# Replacing residues in a nanobody against a putative restriction endonuclease domain

The surface covered by the nanobody in this study was a patchwork of helices, short strands and loops, with charged side chains scattered among nonpolar ones and exposed backbone. It belonged to a putative restriction endonuclease domain-containing protein from Anaerolineae. All structures and binding effects were predicted from modelled interfaces, and none was measured.

Target sequence: MTVEELAKLPPDQSRGELIRGEFSSMSPAGHSHGSIASNILLFVATFVRDHKLGKTYAAETGFILARDPDTVRAPDAAFVRTERLANQPATGFFEGAPDLAVEVISPSETVDEVESKVIDYLEAGTALVWLIYPRTQTVTIYRSLTDIEILTIEGTLDGGKLLPGFSVSLQEIFE

Starting nanobody: EVQLVESGGGVVQPGGSLRLSCVASRIPIRYNAIAWYRQTPGNQRDWLATINARGYKTYADSVKGRFTVSRDNAKNTVYLQMNSLRPEDTALYYCRDDNLDYWGQGTLVTVSS

Folding the sequences together gives this model.
Amino acid sequence: MTVEELAKLPPDQSRGELIRGEFSSMSPAGHSHGSIASNILLFVATFVRDHKLGKTYAAETGFILARDPDTVRAPDAAFVRTERLANQPATGFFEGAPDLAVEVISPSETVDEVESKVIDYLEAGTALVWLIYPRTQTVTIYRSLTDIEILTIEGTLDGGKLLPGFSVSLQEIFE
Amino acid sequence: EVQLVESGGGVVQPGGSLRLSCVASRIPIRYNAIAWYRQTPGNQRDWLATINARGYKTYADSVKGRFTVSRDNAKNTVYLQMNSLRPEDTALYYCRDDNLDYWGQGTLVTVSS
Repeated sequence: MTVEELAKLPPDQSRGELIRGEFSSMSPAGHSHGSIASNILLFVATFVRDHKLGKTYAAETGFILARDPDTVRAPDAAFVRTERLANQPATGFFEGAPDLAVEVISPSETVDEVESKVIDYLEAGTALVWLIYPRTQTVTIYRSLTDIEILTIEGTLDGGKLLPGFSVSLQEIFE
Repeated sequence: EVQLVESGGGVVQPGGSLRLSCVASRIPIRYNAIAWYRQTPGNQRDWLATINARGYKTYADSVKGRFTVSRDNAKNTVYLQMNSLRPEDTALYYCRDDNLDYWGQGTLVTVSS
């Protein structure tokens, strides 16, 4: 399945991702997942807007990470730098990887599925991947496949070079 | 320290061609997405083209069909082939490692008759 083929499906049959040409449908998220995703998006979007760093995106926004076969991922939150916003198509999915991808991990996701997402984002040019784990109240930060940090509830999520001065406690994220 | 160095800029007549190089040091680029941007005085840098780690290429509409990005991982280098150059292509051209958020210093391209 291609991006163009996905775009031709009825809206009620096209909620999901493309993973190397295979369609993976999405169910509505649980309310705890939604609350946590809302919290992190609020913090990131407020910071990005206040510092005029670019644009943030809510859940179900599609990012075209590869073609032939096509991969489209829909992170729970995303950020793209201002310099990358020009020349995007007026409608449809974003052409390219977000600079930041945030994934709130559901209990139904397997280790292999989560690894696949991280690899897809990083190979496409994403600078930071944040994996938010509600069950354990931990956050895993991928800067690369060999530069990984794990935070526990006492920790603080830092935006690094990408979001300079961004800082939020895990307690605030999971509240 | 990681460095990206652009080269191959210069002066060319309208309709001409140039090939820019972006050479990385201290880190292999084979796992990273590398993108080209350009900047005119008084404006922000604008994205032009990206080549990802798997070799997938994307282009801004303004350069599609005229510019081609490619990579040579053995030389740790990404190229931008620019054909059918126009006066509005005059700019400072940068490469960026999108994963590391590192920018090169830029190479100047001037298209004038």

Residues are numbered sequentially along each chain, not by an antibody scheme. Each step altered the incumbent, the best binder so far, and was compared with it.

## Step 1: R54->E + Y56->L

Both replacements fell in the binder's CDR2 loop, where R54 formed a salt bridge with target E123 and Y56 rested on target A66 and R67. With R54->E + Y56->L, the complex was predicted to be much less stable.

No reliable binding pose emerged, and the starting design remained the incumbent. Glutamate may have been repelled by target E123, but the loss of the aromatic ring could also have mattered.

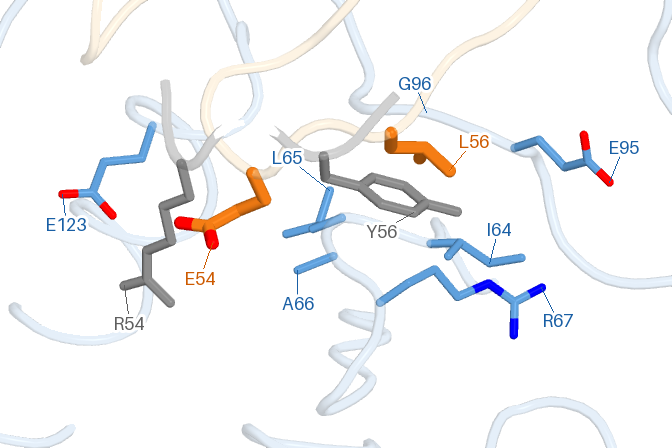
R54->E and Y56->L near target I64 to R67 and E123, with old side chains gray, new ones orange and target residues blue. Each close-up shows one of several predicted models, with close polar atoms joined by dashes; the discussion ignores those that don't recur across predictions.

## Step 2: N99->Q

In the binder's CDR3, N99 hydrogen-bonded to the backbone of target L122 and T126 and lay against target G125. The N99->Q variant's predicted grip was about as tight as before.

Glutamine kept those interactions and also packed against target T126 and A127. Elsewhere, contacts were both gained and lost, the losses including a backbone hydrogen bond from binder W47 to target E83. Either amide apparently suited this site, and the incumbent was retained.

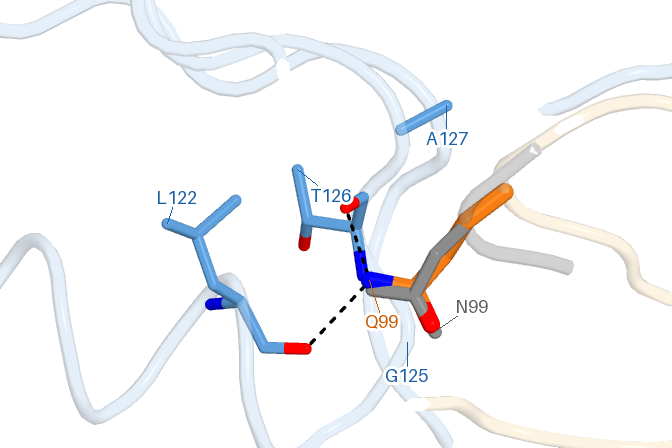
N99->Q beside target L122, G125, T126 and A127.

## Step 3: R54->K + Y56->V + N99->D

These replacements involved the binder's salt bridge to target E123, its ring on target A66 and R67, and its amide at the target backbone. In the model, the variant held the target far less firmly.

It could not be docked with confidence and was discarded. Aspartate lacks asparagine's side-chain hydrogen-bond donor, and valine covers less surface than tyrosine, but no single cause could be separated out.

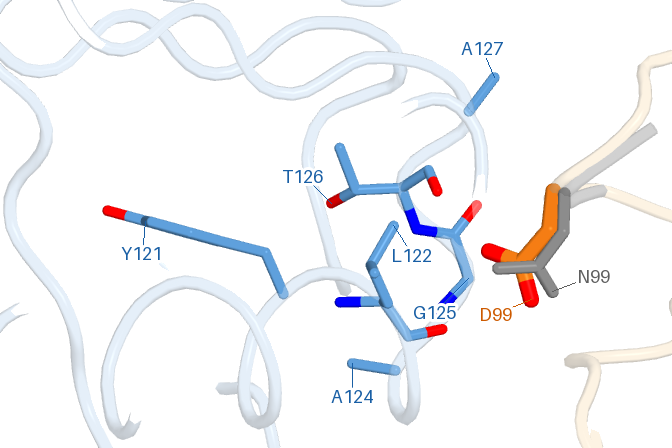
N99->D, laid onto the earlier design's pose, beside target L122 and A124 to A127.

## Step 4: A53->V + R54->K + Y56->R

Binder A53 sat against target E123, joined to it by a backbone hydrogen bond. R54 paired with the same glutamate, and Y56 touched target A66 and R67. Predicted affinity for the variant fell sharply.

No dependable pose was found, so the incumbent stood. Valine might have crowded the backbone pairing, or the new arginine might have been repelled by target R67.

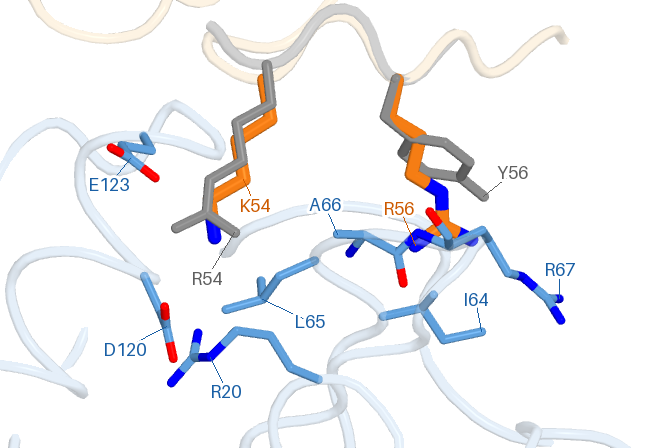
R54->K and Y56->R, laid onto the earlier design's pose, near target I64 to R67, D120 and E123.

## Step 5: Y31->N + N52->M + R96->K

Binder Y31, in CDR1, only grazed target L122 and E123. N52 hydrogen-bonded to the backbone of target L65 and touched target A124, while R96, in CDR3, bridged to target D99 but lay near the like-charged target R81. Given these replacements, the complex was expected to be far less stable.

The pose was uncertain, and the variant was dropped. Methionine could not reproduce the amide's hydrogen bond, which was one possible cause among the three changes.

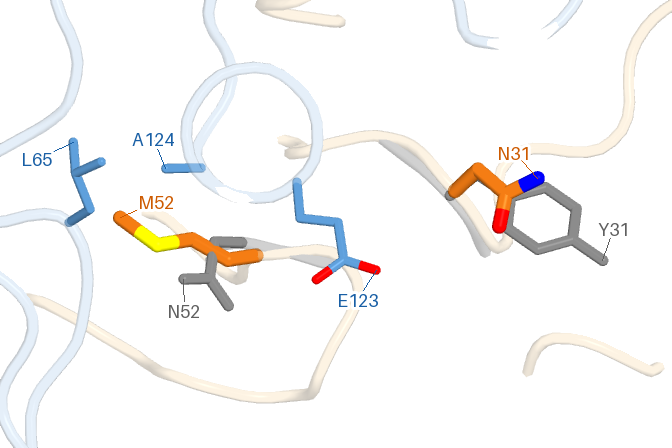
Y31->N and N52->M near target L65, E123 and A124.

## Step 6: Y31->K + Y56->H + D101->E

Besides the peripheral Y31 and the ring of Y56 on target A66 and R67, this step changed binder D101. That CDR3 residue formed a salt bridge with target R81 and a backbone hydrogen bond with target K161. The variant's modelled grip was much looser.

With no trustworthy pose, there were no contacts to explain the loss. The starting design was still the incumbent.

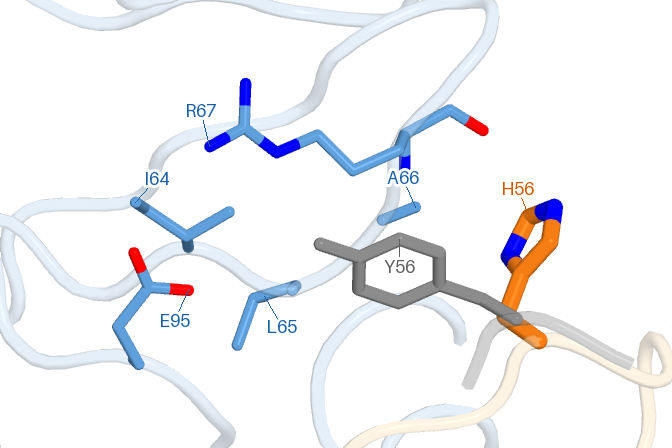
Y56->H beside target I64 to R67 and E95.

## Step 7: N52->S + D101->L

Both original binder residues made polar contacts, N52 with the backbone of target L65 and D101 with target R81 and K161. With N52->S + D101->L, the binder was predicted to hold the target more firmly, and it became the incumbent.

Serine lost the hydrogen bond and merely brushed target E123 and A124. Leucine gave up the salt bridge but settled against target A127, K161 and L162, while binder Y37 gained a hydrogen bond to target R81. Covering that largely nonpolar patch plausibly outweighed the losses.

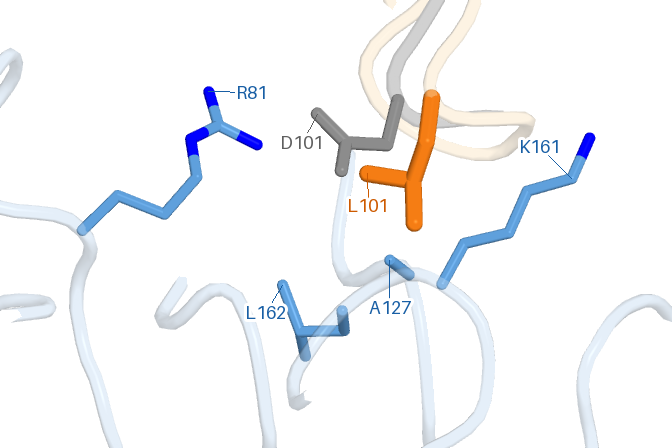
D101->L among target R81, A127, K161 and L162.

## Step 8: S52->N

Binder S52, in faint contact with target E123 and A124, was returned to asparagine. Predicted affinity rose, and the variant became the incumbent.

The hydrogen bond to target L65 returned, as did packing against target A124, suggesting that serine had been too short. The binder now differed from the start only by D101->L, which isolated that replacement as the source of the previous step's gain.

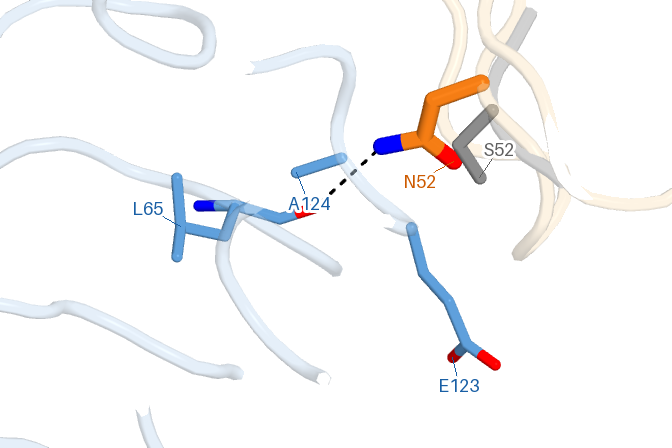
S52->N near target L65, E123 and A124.

## Step 9: Y31->V + Y56->F + R96->L

In the incumbent, Y31 skimmed target L122 and E123, Y56 covered target I64 through R67, and R96 pressed against target R81. With all three replaced, the complex was computed to be more stable, and the replacements were carried forward.

Valine just reached target L122, and phenylalanine covered the same stretch as tyrosine. Leucine made only light contact with target R81, and binder D98 gained packing on target G125. Relief of repulsion between the arginines was a likely contributor, although this step alone could not apportion credit.

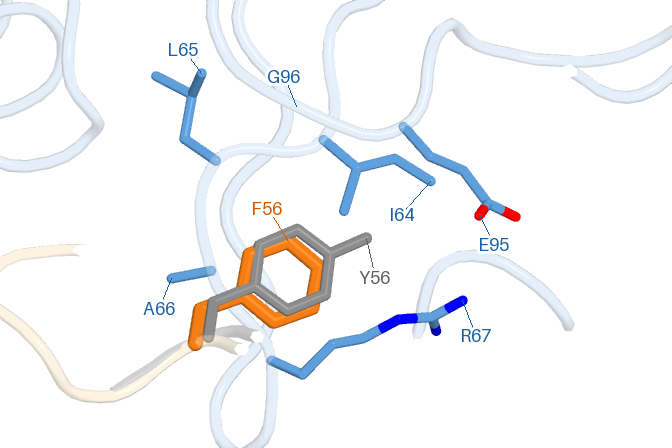
Y56->F beside target I64 to R67, E95 and G96.

## Step 10: F56->P

The ring of binder F56 lay across target I64, L65, A66 and R67. The F56->P variant's predicted grip was far looser, and it was rejected.

Proline reached only target A66, and binder D61 lost contact with target N87. The lost coverage probably mattered, and proline's constrained backbone may also have distorted CDR2.

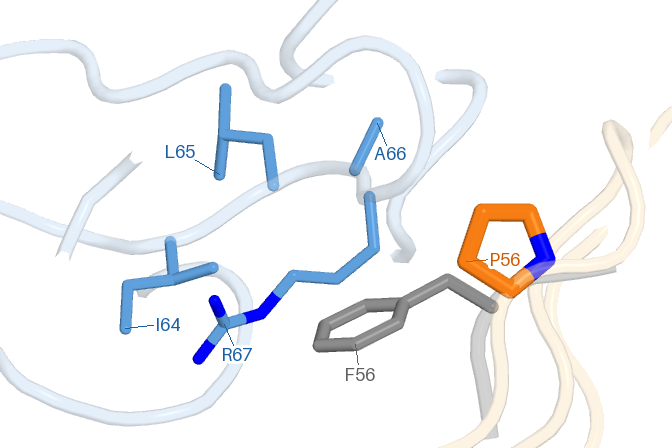
F56->P against target I64, L65, A66 and R67.

## Step 11: L96->Y + D98->S

Binder L96 scarcely contacted target R81, whereas D98 formed a salt bridge with it and leaned on target G125. With L96->Y + D98->S, the modelled binder held the target less firmly, so the incumbent stayed.

Tyrosine packed against target R81, and serine kept the contact with target G125 but lost the salt bridge. That loss was a reasonable explanation, though the bulkier tyrosine could have shared the blame.

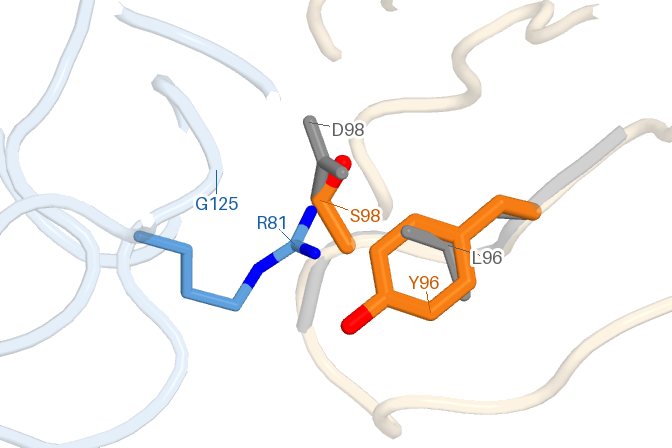
L96->Y and D98->S near target R81 and G125.

## Step 12: L101->E

Binder L101 nestled against target A127, K161 and L162, with a backbone hydrogen bond to K161. Predicted affinity for the L101->E variant dropped steeply, and leucine was kept.

No convincing pose was obtained. A carboxylate presumably suited this nonpolar patch poorly, and the same glutamate may have harmed the variant in step 6. Charge was not the whole explanation, however, because the shorter aspartate had been accommodated in the starting design.

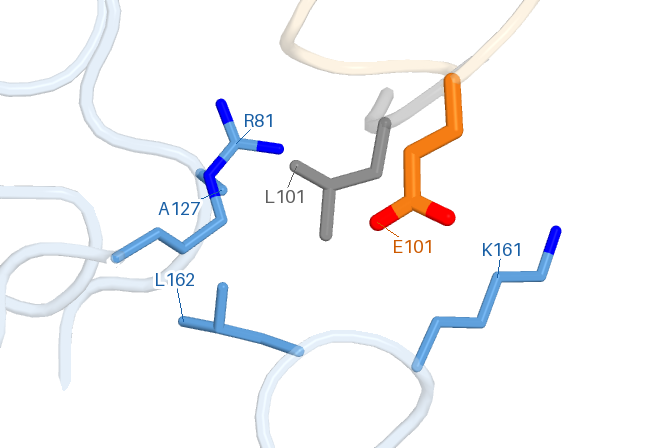
L101->E among target R81, A127, K161 and L162.

## Step 13: F56->W + L96->R

Binder F56 spanned target I64 through R67, and L96 lightly touched target R81. With F56->W + L96->R, the complex was predicted to be less stable, and neither replacement was adopted.

Tryptophan extended the ring's reach to target E95 and G96. Arginine formed a salt bridge with target E83 but brought positive charge back beside target R81, and binder D98 lost its packing on target G125. The added contacts seemingly failed to offset these costs.

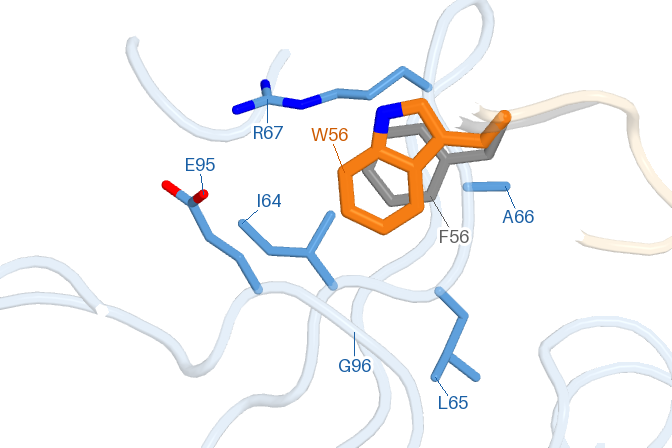
F56->W beside target I64 to R67, E95 and G96.

## Step 14: F56->Y

This replacement restored the hydroxyl to the binder's ring over target I64 through R67. The variant's computed grip was essentially no tighter or looser, and the incumbent was unchanged.

Tyrosine touched the same residues as phenylalanine. The hydroxyl appeared unimportant, making Y56->F an unlikely source of the gain in step 9.

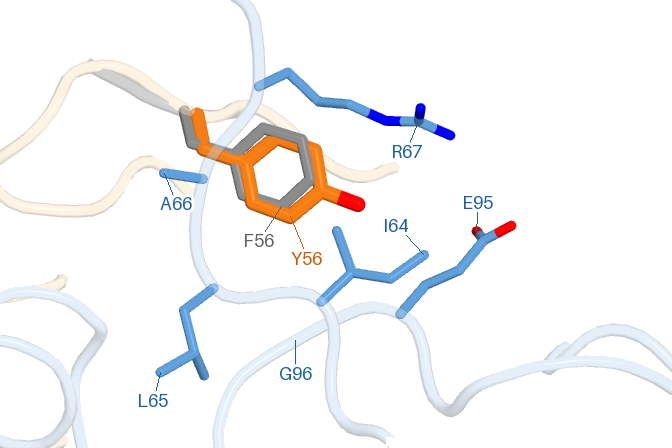
F56->Y beside target I64 to R67, E95 and G96.

## Step 15: L96->R

Binder L96, at the edge of target R81, was changed on its own. With L96->R, the binder was expected to hold the target less firmly, and leucine was retained.

Arginine again pressed against target R81, and binder D98 again lost its packing on target G125, consistent with a penalty for neighboring positive charges. This result supported R96->L as a contributor in step 9 and meant that tryptophan need not have caused the decline in step 13.

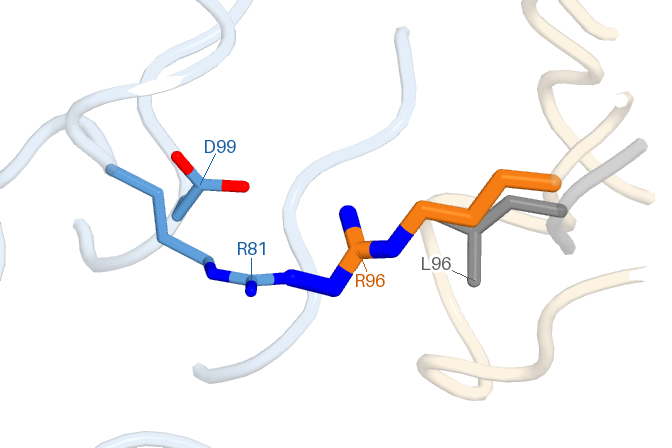
L96->R near target R81 and D99.

## The resulting design

The best design overall came from step 9 and carried Y31->V + Y56->F + R96->L + D101->L. It was predicted to bind far better than the starting nanobody, with a confidently modelled interface.

Final nanobody: EVQLVESGGGVVQPGGSLRLSCVASRIPIRVNAIAWYRQTPGNQRDWLATINARGFKTYADSVKGRFTVSRDNAKNTVYLQMNSLRPEDTALYYCLDDNLLYWGQGTLVTVSS

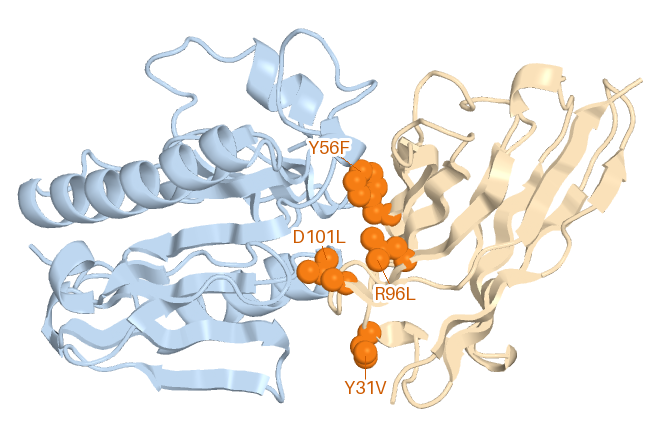
The whole final complex, with the target pale blue, the binder pale orange and side chains that differ from the start as orange spheres.

## What the predictions favored for this target

In CDR3, the predictions favored leucine at binder position 101, against target A127, K161 and L162, and leucine over arginine at 96, beside target R81. Position 99 accepted either asparagine or glutamine for bonding to the target backbone. The best design also kept D98 paired with target R81, though its value was never isolated.

In CDR2, they favored asparagine at 52, reaching the backbone of target L65, and phenylalanine or tyrosine at 56, covering target I64 through R67. Binder A53 and R54 anchored the loop at target E123, with R54 also bridging to target D120. Both were changed only in combinations, so keeping them was the cautious choice.

Binder framework residues Y37, W47, A60 and D61 completed the interface at target R81, E83 and N87 and were never varied. Position 31 remained peripheral, with no established preference. The clearest choices to avoid, by these predictions, were proline at 56, glutamate at 101, arginine at 96 and serine at 52.